The target is interleukin 17C, a cytokine involved in epithelial immune defence. Its site combines a largely hydrophobic patch of strands with neighbouring loops and helices, including a loop rich in charged residues.

Target sequence: MCAGRREKRVREDRCWGPGQPTERALRLSGRTGAWVRFPSVYLVEKLETRGGHRRHHSAQDCPKLLQPGSSDPSHRSISPWTYRIDYDENRFPEKLAFAECLCKGCINTASGLEEHHLNSVLLEQTMMVLRRRPCPHDPHLYSFQMHYIRVPVGCTCVLPRKHTLPSA

Starting design, a helical minibinder of 80 residues: EYEELKRKFEEIKNEIQKYRDLFSDNSLDIAKKLIELIENLLERLKNSDNEHEREYLKNQIEHHIELLQFVLKINIEAHQ

At the start, binder helices 2 and 3 cover target F92, M128, L130, F144 and M146, while the turn after helix 1 meets the charged loop from target R11 to R14. All structures and binding outcomes here are computed predictions, not measurements. Each step modifies the current lead, initially the starting design.

Step 1, L22F/F70P, yields a far looser predicted binder. In the current lead, binder L22 hydrogen-bonds through its backbone to target R14, and binder F70 in helix 3 rests against target F92, L130 and F144. The variant cannot be placed reliably. Proline probably disrupts the helix as well as removing the ring, though L22F may contribute.

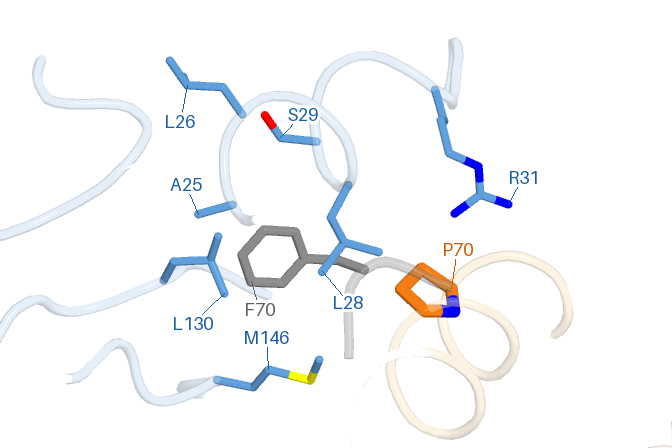
F70P near target L26 and L130, with the old side chain gray, the new one orange and target residues blue. Each close-up shows one of several predicted models, with close polar atoms joined by dashes; the discussion ignores those that don't recur across predictions.

Upon F70I/E77Y in step 2, the complex is predicted to form much less readily. The binder shifts: its I70 meets target W35 instead of the hydrophobic patch, and its position 77 moves from target P21 to T22. Binder N26 also loses its hydrogen bond to the target F144 backbone. A short, branched side chain may fill the patch less well than a ring.

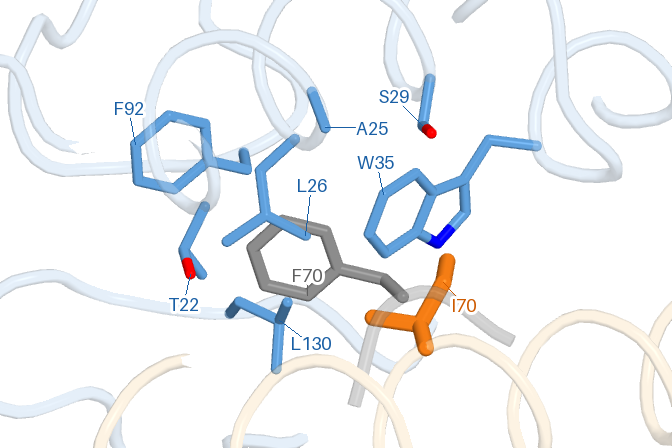
F70I with target W35, F92 and L130.

On the prediction for step 3, D21S/D25N would make binding much weaker. Binder D21 only grazes target R11, but binder D25, early in helix 2, forms a salt bridge with it. No dependable arrangement emerges once both are neutral, suggesting that negative charge helps beside this arginine-rich loop.

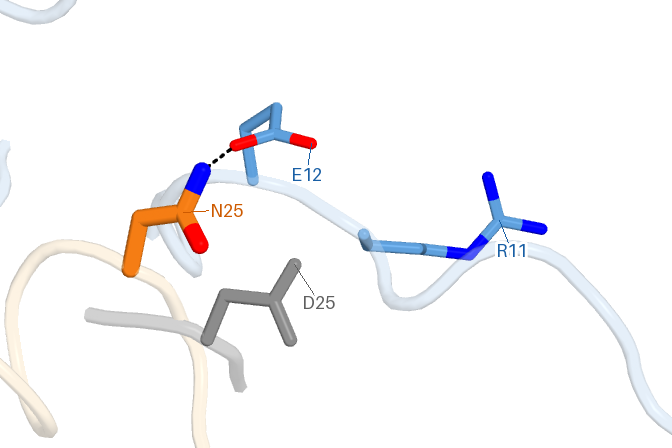
D25N with target R11 and E12.

In step 4, S24D/F70Y is expected to improve binding. In the binder's loop, S24 simply lies against target R14, whereas D24 forms a salt bridge with it and a hydrogen bond to its backbone. Binder Y70 keeps the old ring's contacts and adds target L26. Binder N75 gains a hydrogen bond to target R14, although binder D25 loses its salt bridge. Either change could explain the gain, and both pass into the current lead.

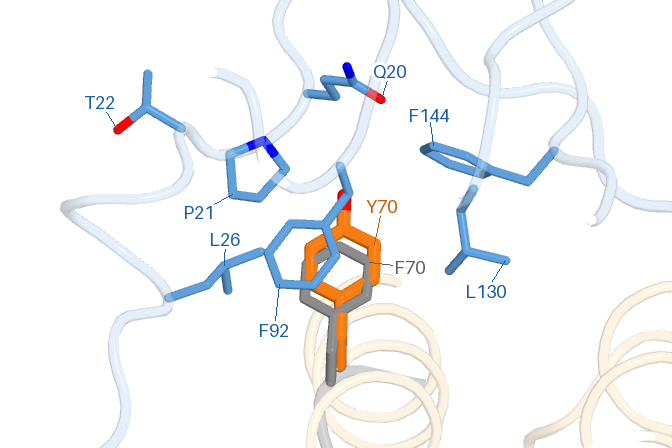
F70Y with target L26, F92, L130 and F144.

Carrying I74M/N75S in step 5, the binder is predicted to bind worse than the current lead. Near the end of helix 3, M74 retains isoleucine's contacts with target W16 and F144 and adds a backbone hydrogen bond to W16. However, the binder shifts, and target R14 loses both the hydrogen bond from position 75 and the salt bridge from binder D24. Serine may be too short to replace asparagine here.

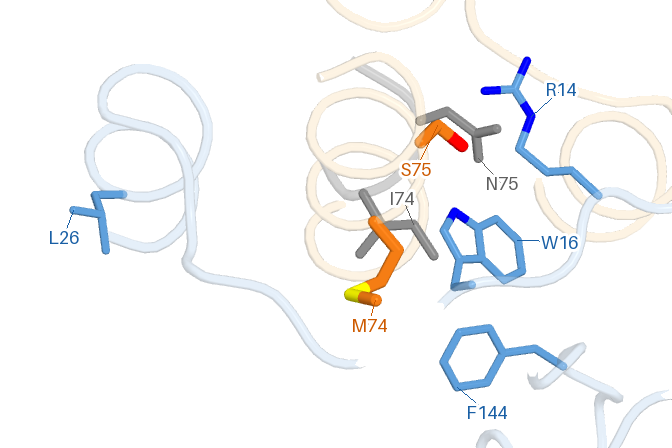
I74M/N75S with target R14, W16 and F144.

With L37T/N59E in step 6, predicted binding is essentially unchanged, and the current lead stays. Binder L37 in helix 2 only brushes target M128, M146 and Y148, so threonine gives up little by losing touch. Binder E59 lies against target R37 as asparagine does, without forming a salt bridge.

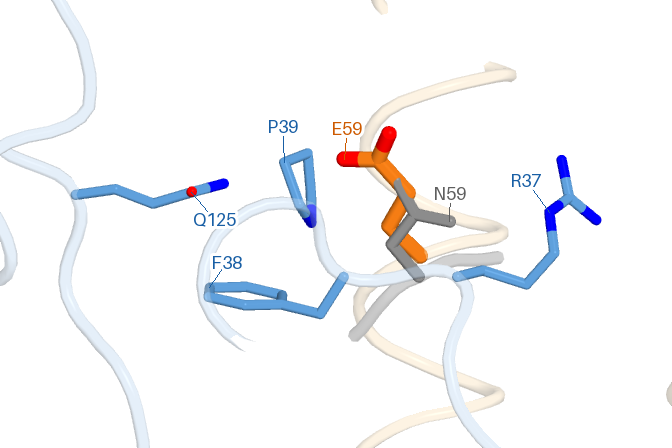
N59E with target R37 and F38.

Step 7, R20L/V71F, yields a looser predicted binder. Neither residue at binder position 20 makes lasting contact with the target. In helix 3, F71 presses on target L130, which valine scarcely reaches, but neighbouring binder Y70 loses target F144. The added ring may crowd the existing one.

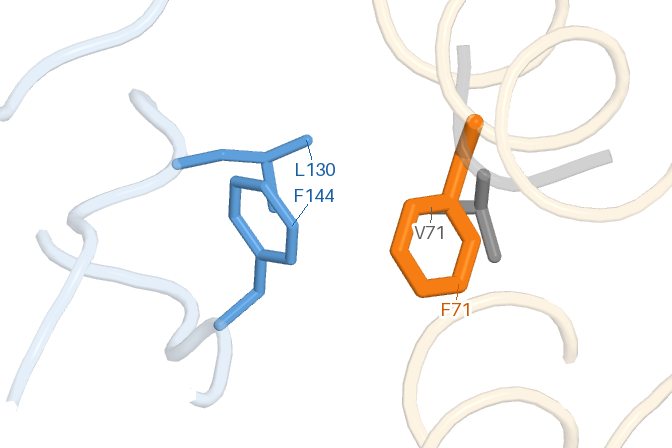
V71F with target L130 and F144.

Upon D24S/N59Q in step 8, the modelled complex forms less readily. Restoring serine removes the salt bridge and hydrogen bond to target R14, and binder N26 and N75 let go of target D13 and R14, respectively. Binder Q59 still touches target R37, so losing the aspartate is the likelier cause.

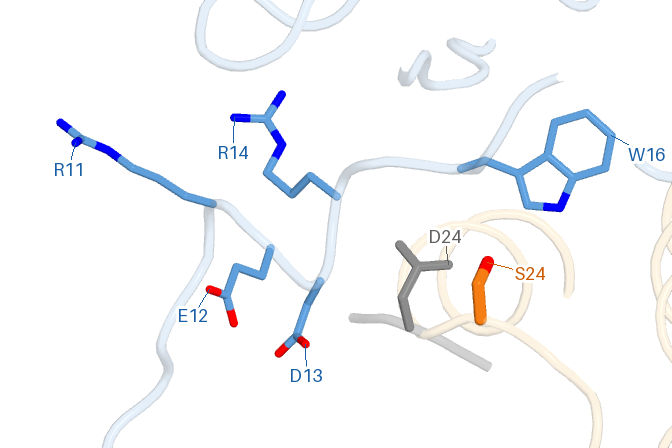
D24S with target R11, D13, R14 and W16.

On the prediction for step 9, L22P/L28P would make binding far weaker. Binder L22 bonds to target R14 through its backbone, while binder L28 has no stable target contact. The variant has no reliable placement. Proline lacks a backbone NH and may distort helices 1 and 2 on either side of the loop carrying D24.

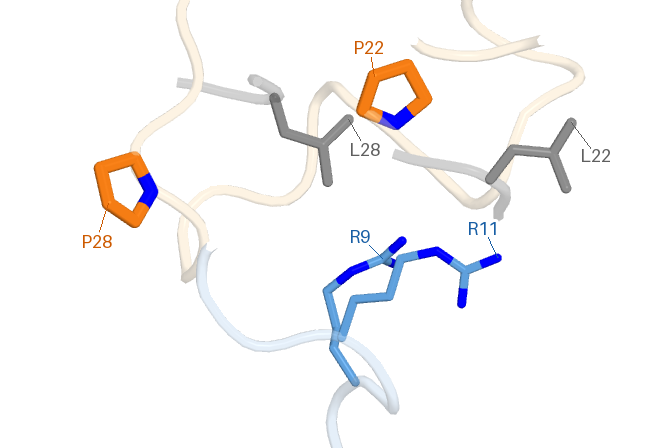
L22P/L28P laid onto the earlier design's pose, with target R9 and R11.

In step 10, Y70F/A78G is expected to leave binding about as it is, and is not kept. Binder F70 touches the same target L26, F92, L130 and F144 as tyrosine, suggesting that the hydroxyl is dispensable. Binder G78 gives up most of alanine's contact with target R14 and W16. The salt bridge from binder D24 also disappears, so that bond alone seems not to be decisive.

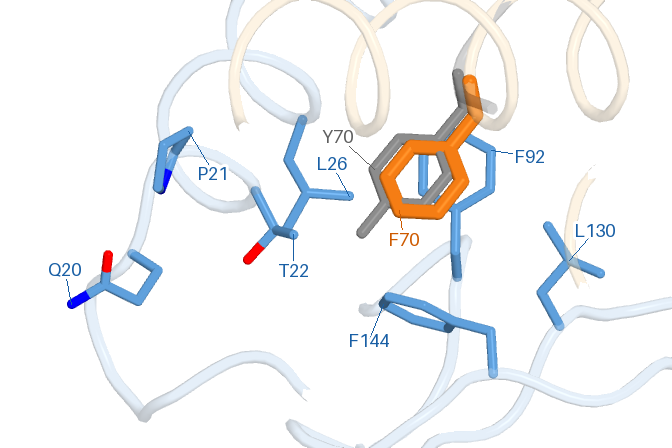
Y70F with target P21, L26, F92 and F144.

Carrying L34M/N75S in step 11, the binder is predicted to bind far worse than the current lead. Binder L34 in helix 2 sits against target M146, and binder N75 hydrogen-bonds to target R14. With both replaced, no trustworthy complex emerges. N75S again accompanies a loss, but its share cannot be separated from that of the more flexible methionine.

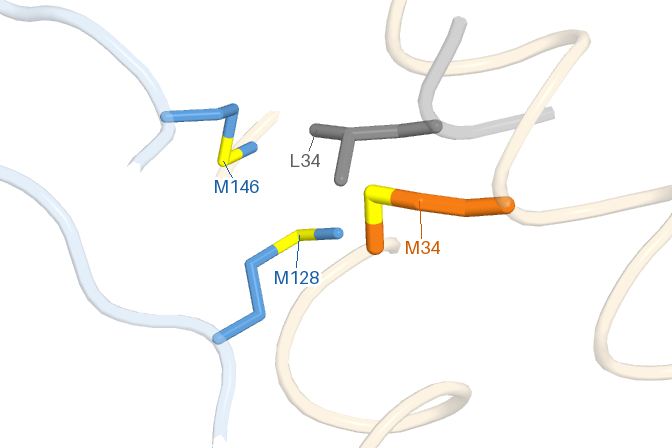
L34M with target M128 and M146.

With K33L/Y70F in step 12, the binder is greatly impaired in predicted binding. Its L33 in helix 2 touches target M146 as lysine does, but its F70 trades target F92 and F144 for A25 and S29, and its N59 leaves target R37. Since Y70F is tolerated in step 10, suspicion falls on K33L or the combination, although the contacts at position 33 do not show why.

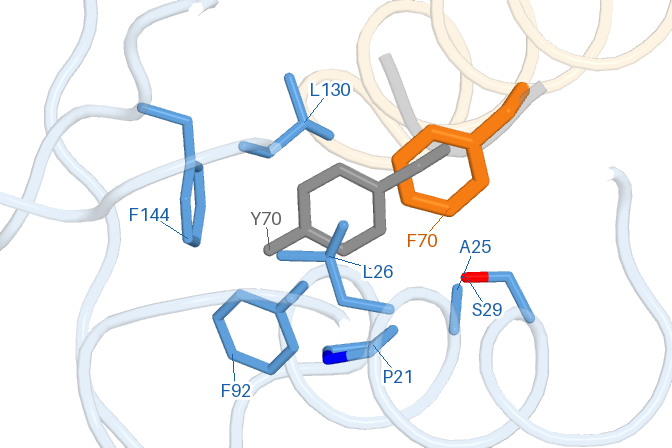
Y70F with target A25, S29, F92 and F144.

Step 13, F23Y/Y70M, yields a much looser predicted binder. Either ring at binder loop position 23 only skims the target. Binder M70 keeps target L26 but leaves F92, L130 and F144 for S29 and W35. The binder shifts, and its H64 and L67 lose target M128 and F92, respectively. A flexible chain may seat helix 3 less well than a flat ring.

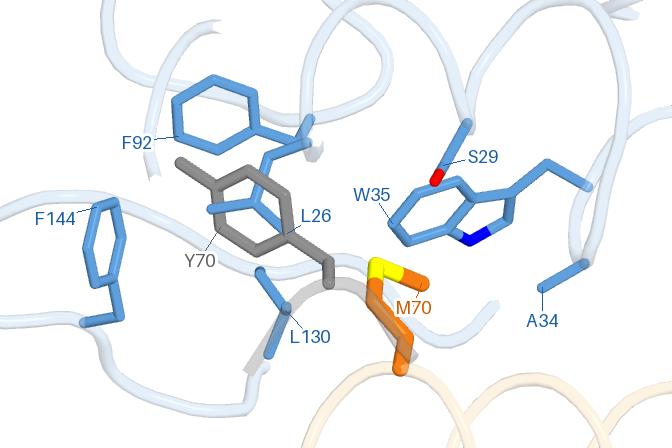
Y70M with target L26, S29, W35 and F92.

Upon D24R/K33D in step 14, the complex is predicted to form far less readily. Both changes reverse a charge, and the variant finds no convincing position. Arginine replaces the acid paired with target R14 and would probably be repelled there. Aspartate at binder position 33 lacks the long hydrocarbon stem that lysine can lay against target M146.

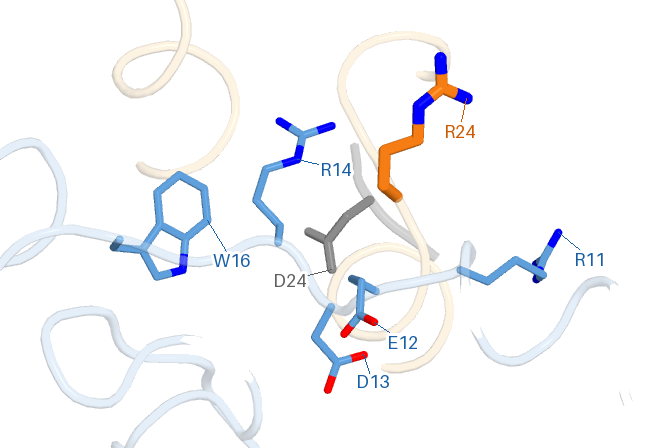
D24R with target R11, D13 and R14.

On the prediction for step 15, E66K/A78L would make binding much weaker. Binder K66, like the glutamate before it, hardly reaches target F92. Binder L78 loses alanine's fit against target R14 and W16, the binder shifts, and its L22 and N75 lose their hydrogen bonds to R14. Leucine may be too bulky for this end of helix 3.

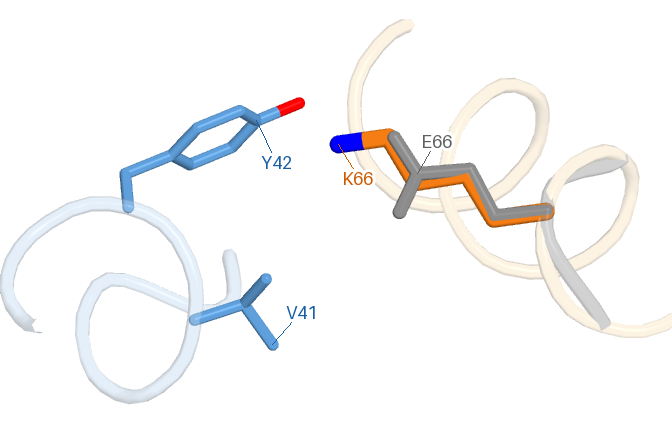
E66K with target V41 and Y42, the old binder laid onto the new pose.

In step 16, L28K/E66R is expected to improve binding. Where binder E66 only grazes target R31 and F92, R66 lies against F92 and hydrogen-bonds to the target G30 backbone, plausibly thanks to its long reach and flat, hydrogen-donating tip. Binder position 28 has no lasting target contact before or after, although nearby D25 gains hydrogen bonding to the target E12 backbone. Either change may contribute, and both join the current lead.

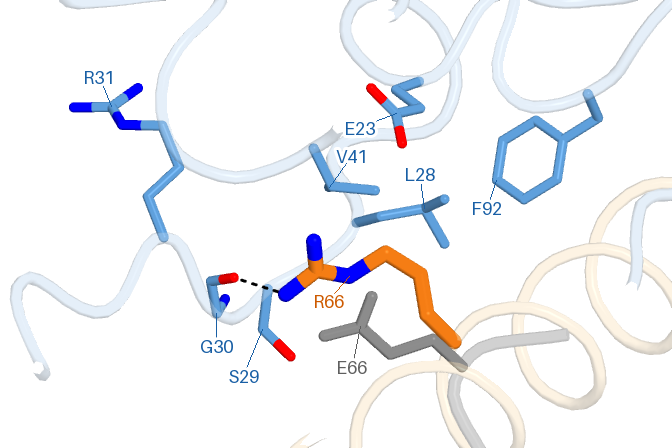
E66R with target G30, R31 and F92.

Carrying N59D/R66Y in step 17, the binder is predicted to bind like the current lead, which stays. Binder D59 gains a salt bridge to target R37, and binder Y66 exchanges the bond to target G30 for contact with V36 and V41 while keeping F92. Binder H63, Y70 and K73 lose their links to target P93, P21 and L26, respectively, so gains and losses may cancel.

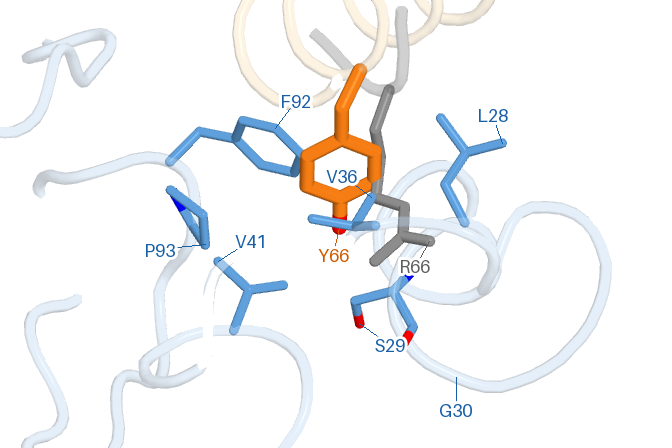
R66Y with target G30, V36, V41 and F92.

With Y56R/K73L in step 18, predicted binding is about level with the current lead, and neither change is kept. In helix 3, R56 just reaches target Q125, where tyrosine has no regular partner. Binder L73 keeps lysine's contact with target L26 and adds P21 and A25. Binder E15 also gains a salt bridge to target R31. The contacts do not explain why these additions bring no benefit.

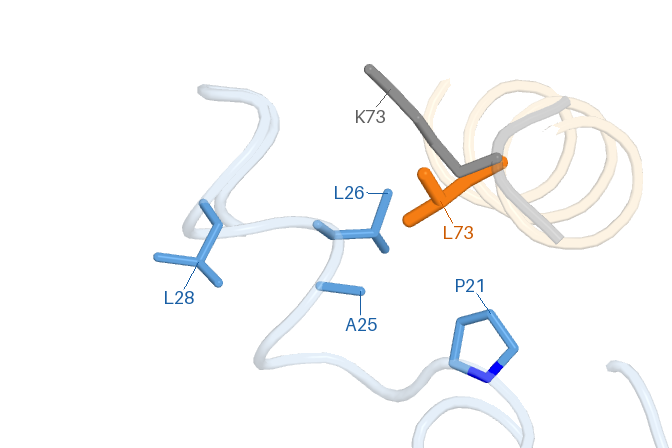
K73L with target P21, A25 and L26.

The best design overall comes from step 16. It carries S24D/L28K/E66R/F70Y and is predicted to bind far better than the starting design.

Final sequence: EYEELKRKFEEIKNEIQKYRDLFDDNSKDIAKKLIELIENLLERLKNSDNEHEREYLKNQIEHHIRLLQYVLKINIEAHQ

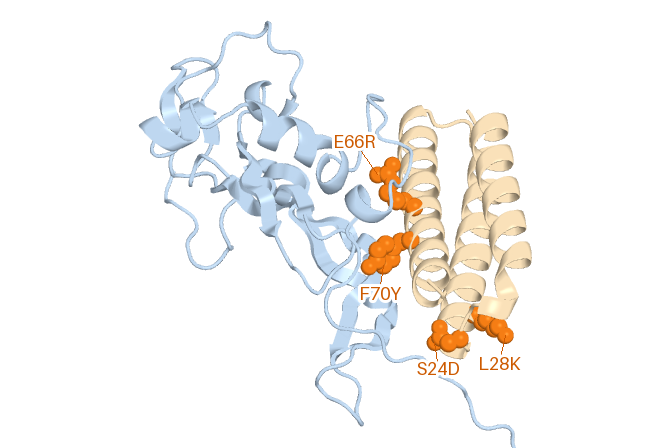
The whole final complex, with the target pale blue, the binder pale orange and the S24D/L28K/E66R/F70Y side chains as orange spheres.

The predictions favor an aromatic ring, tyrosine or phenylalanine, at binder position 70, facing target L26, F92, L130 and F144. Binder L67 and I74 flank it with nonpolar side chains, H63 bonds to the target M128 backbone, and binder I30, K33 and L34 cover target M146. At the target's charged loop, they favor aspartates at binder positions 24 and 25, supported by hydrogen-bonding asparagines at 26 and 75. At position 66 they favor a side chain that reaches target F92, such as arginine, tested together with lysine at 28. Tyrosine does about as well there when paired with N59D.

Because the changes come in pairs, these preferences remain inferences. The predictions argue against helical prolines, non-aromatic residues at binder position 70, removing or reversing the negative charge at 24 and 25, replacing K33, shortening N75, and adding bulk at 71 or 78. Extra contacts from binder positions 56, 59 and 73 appear tolerated but bring no predicted gain.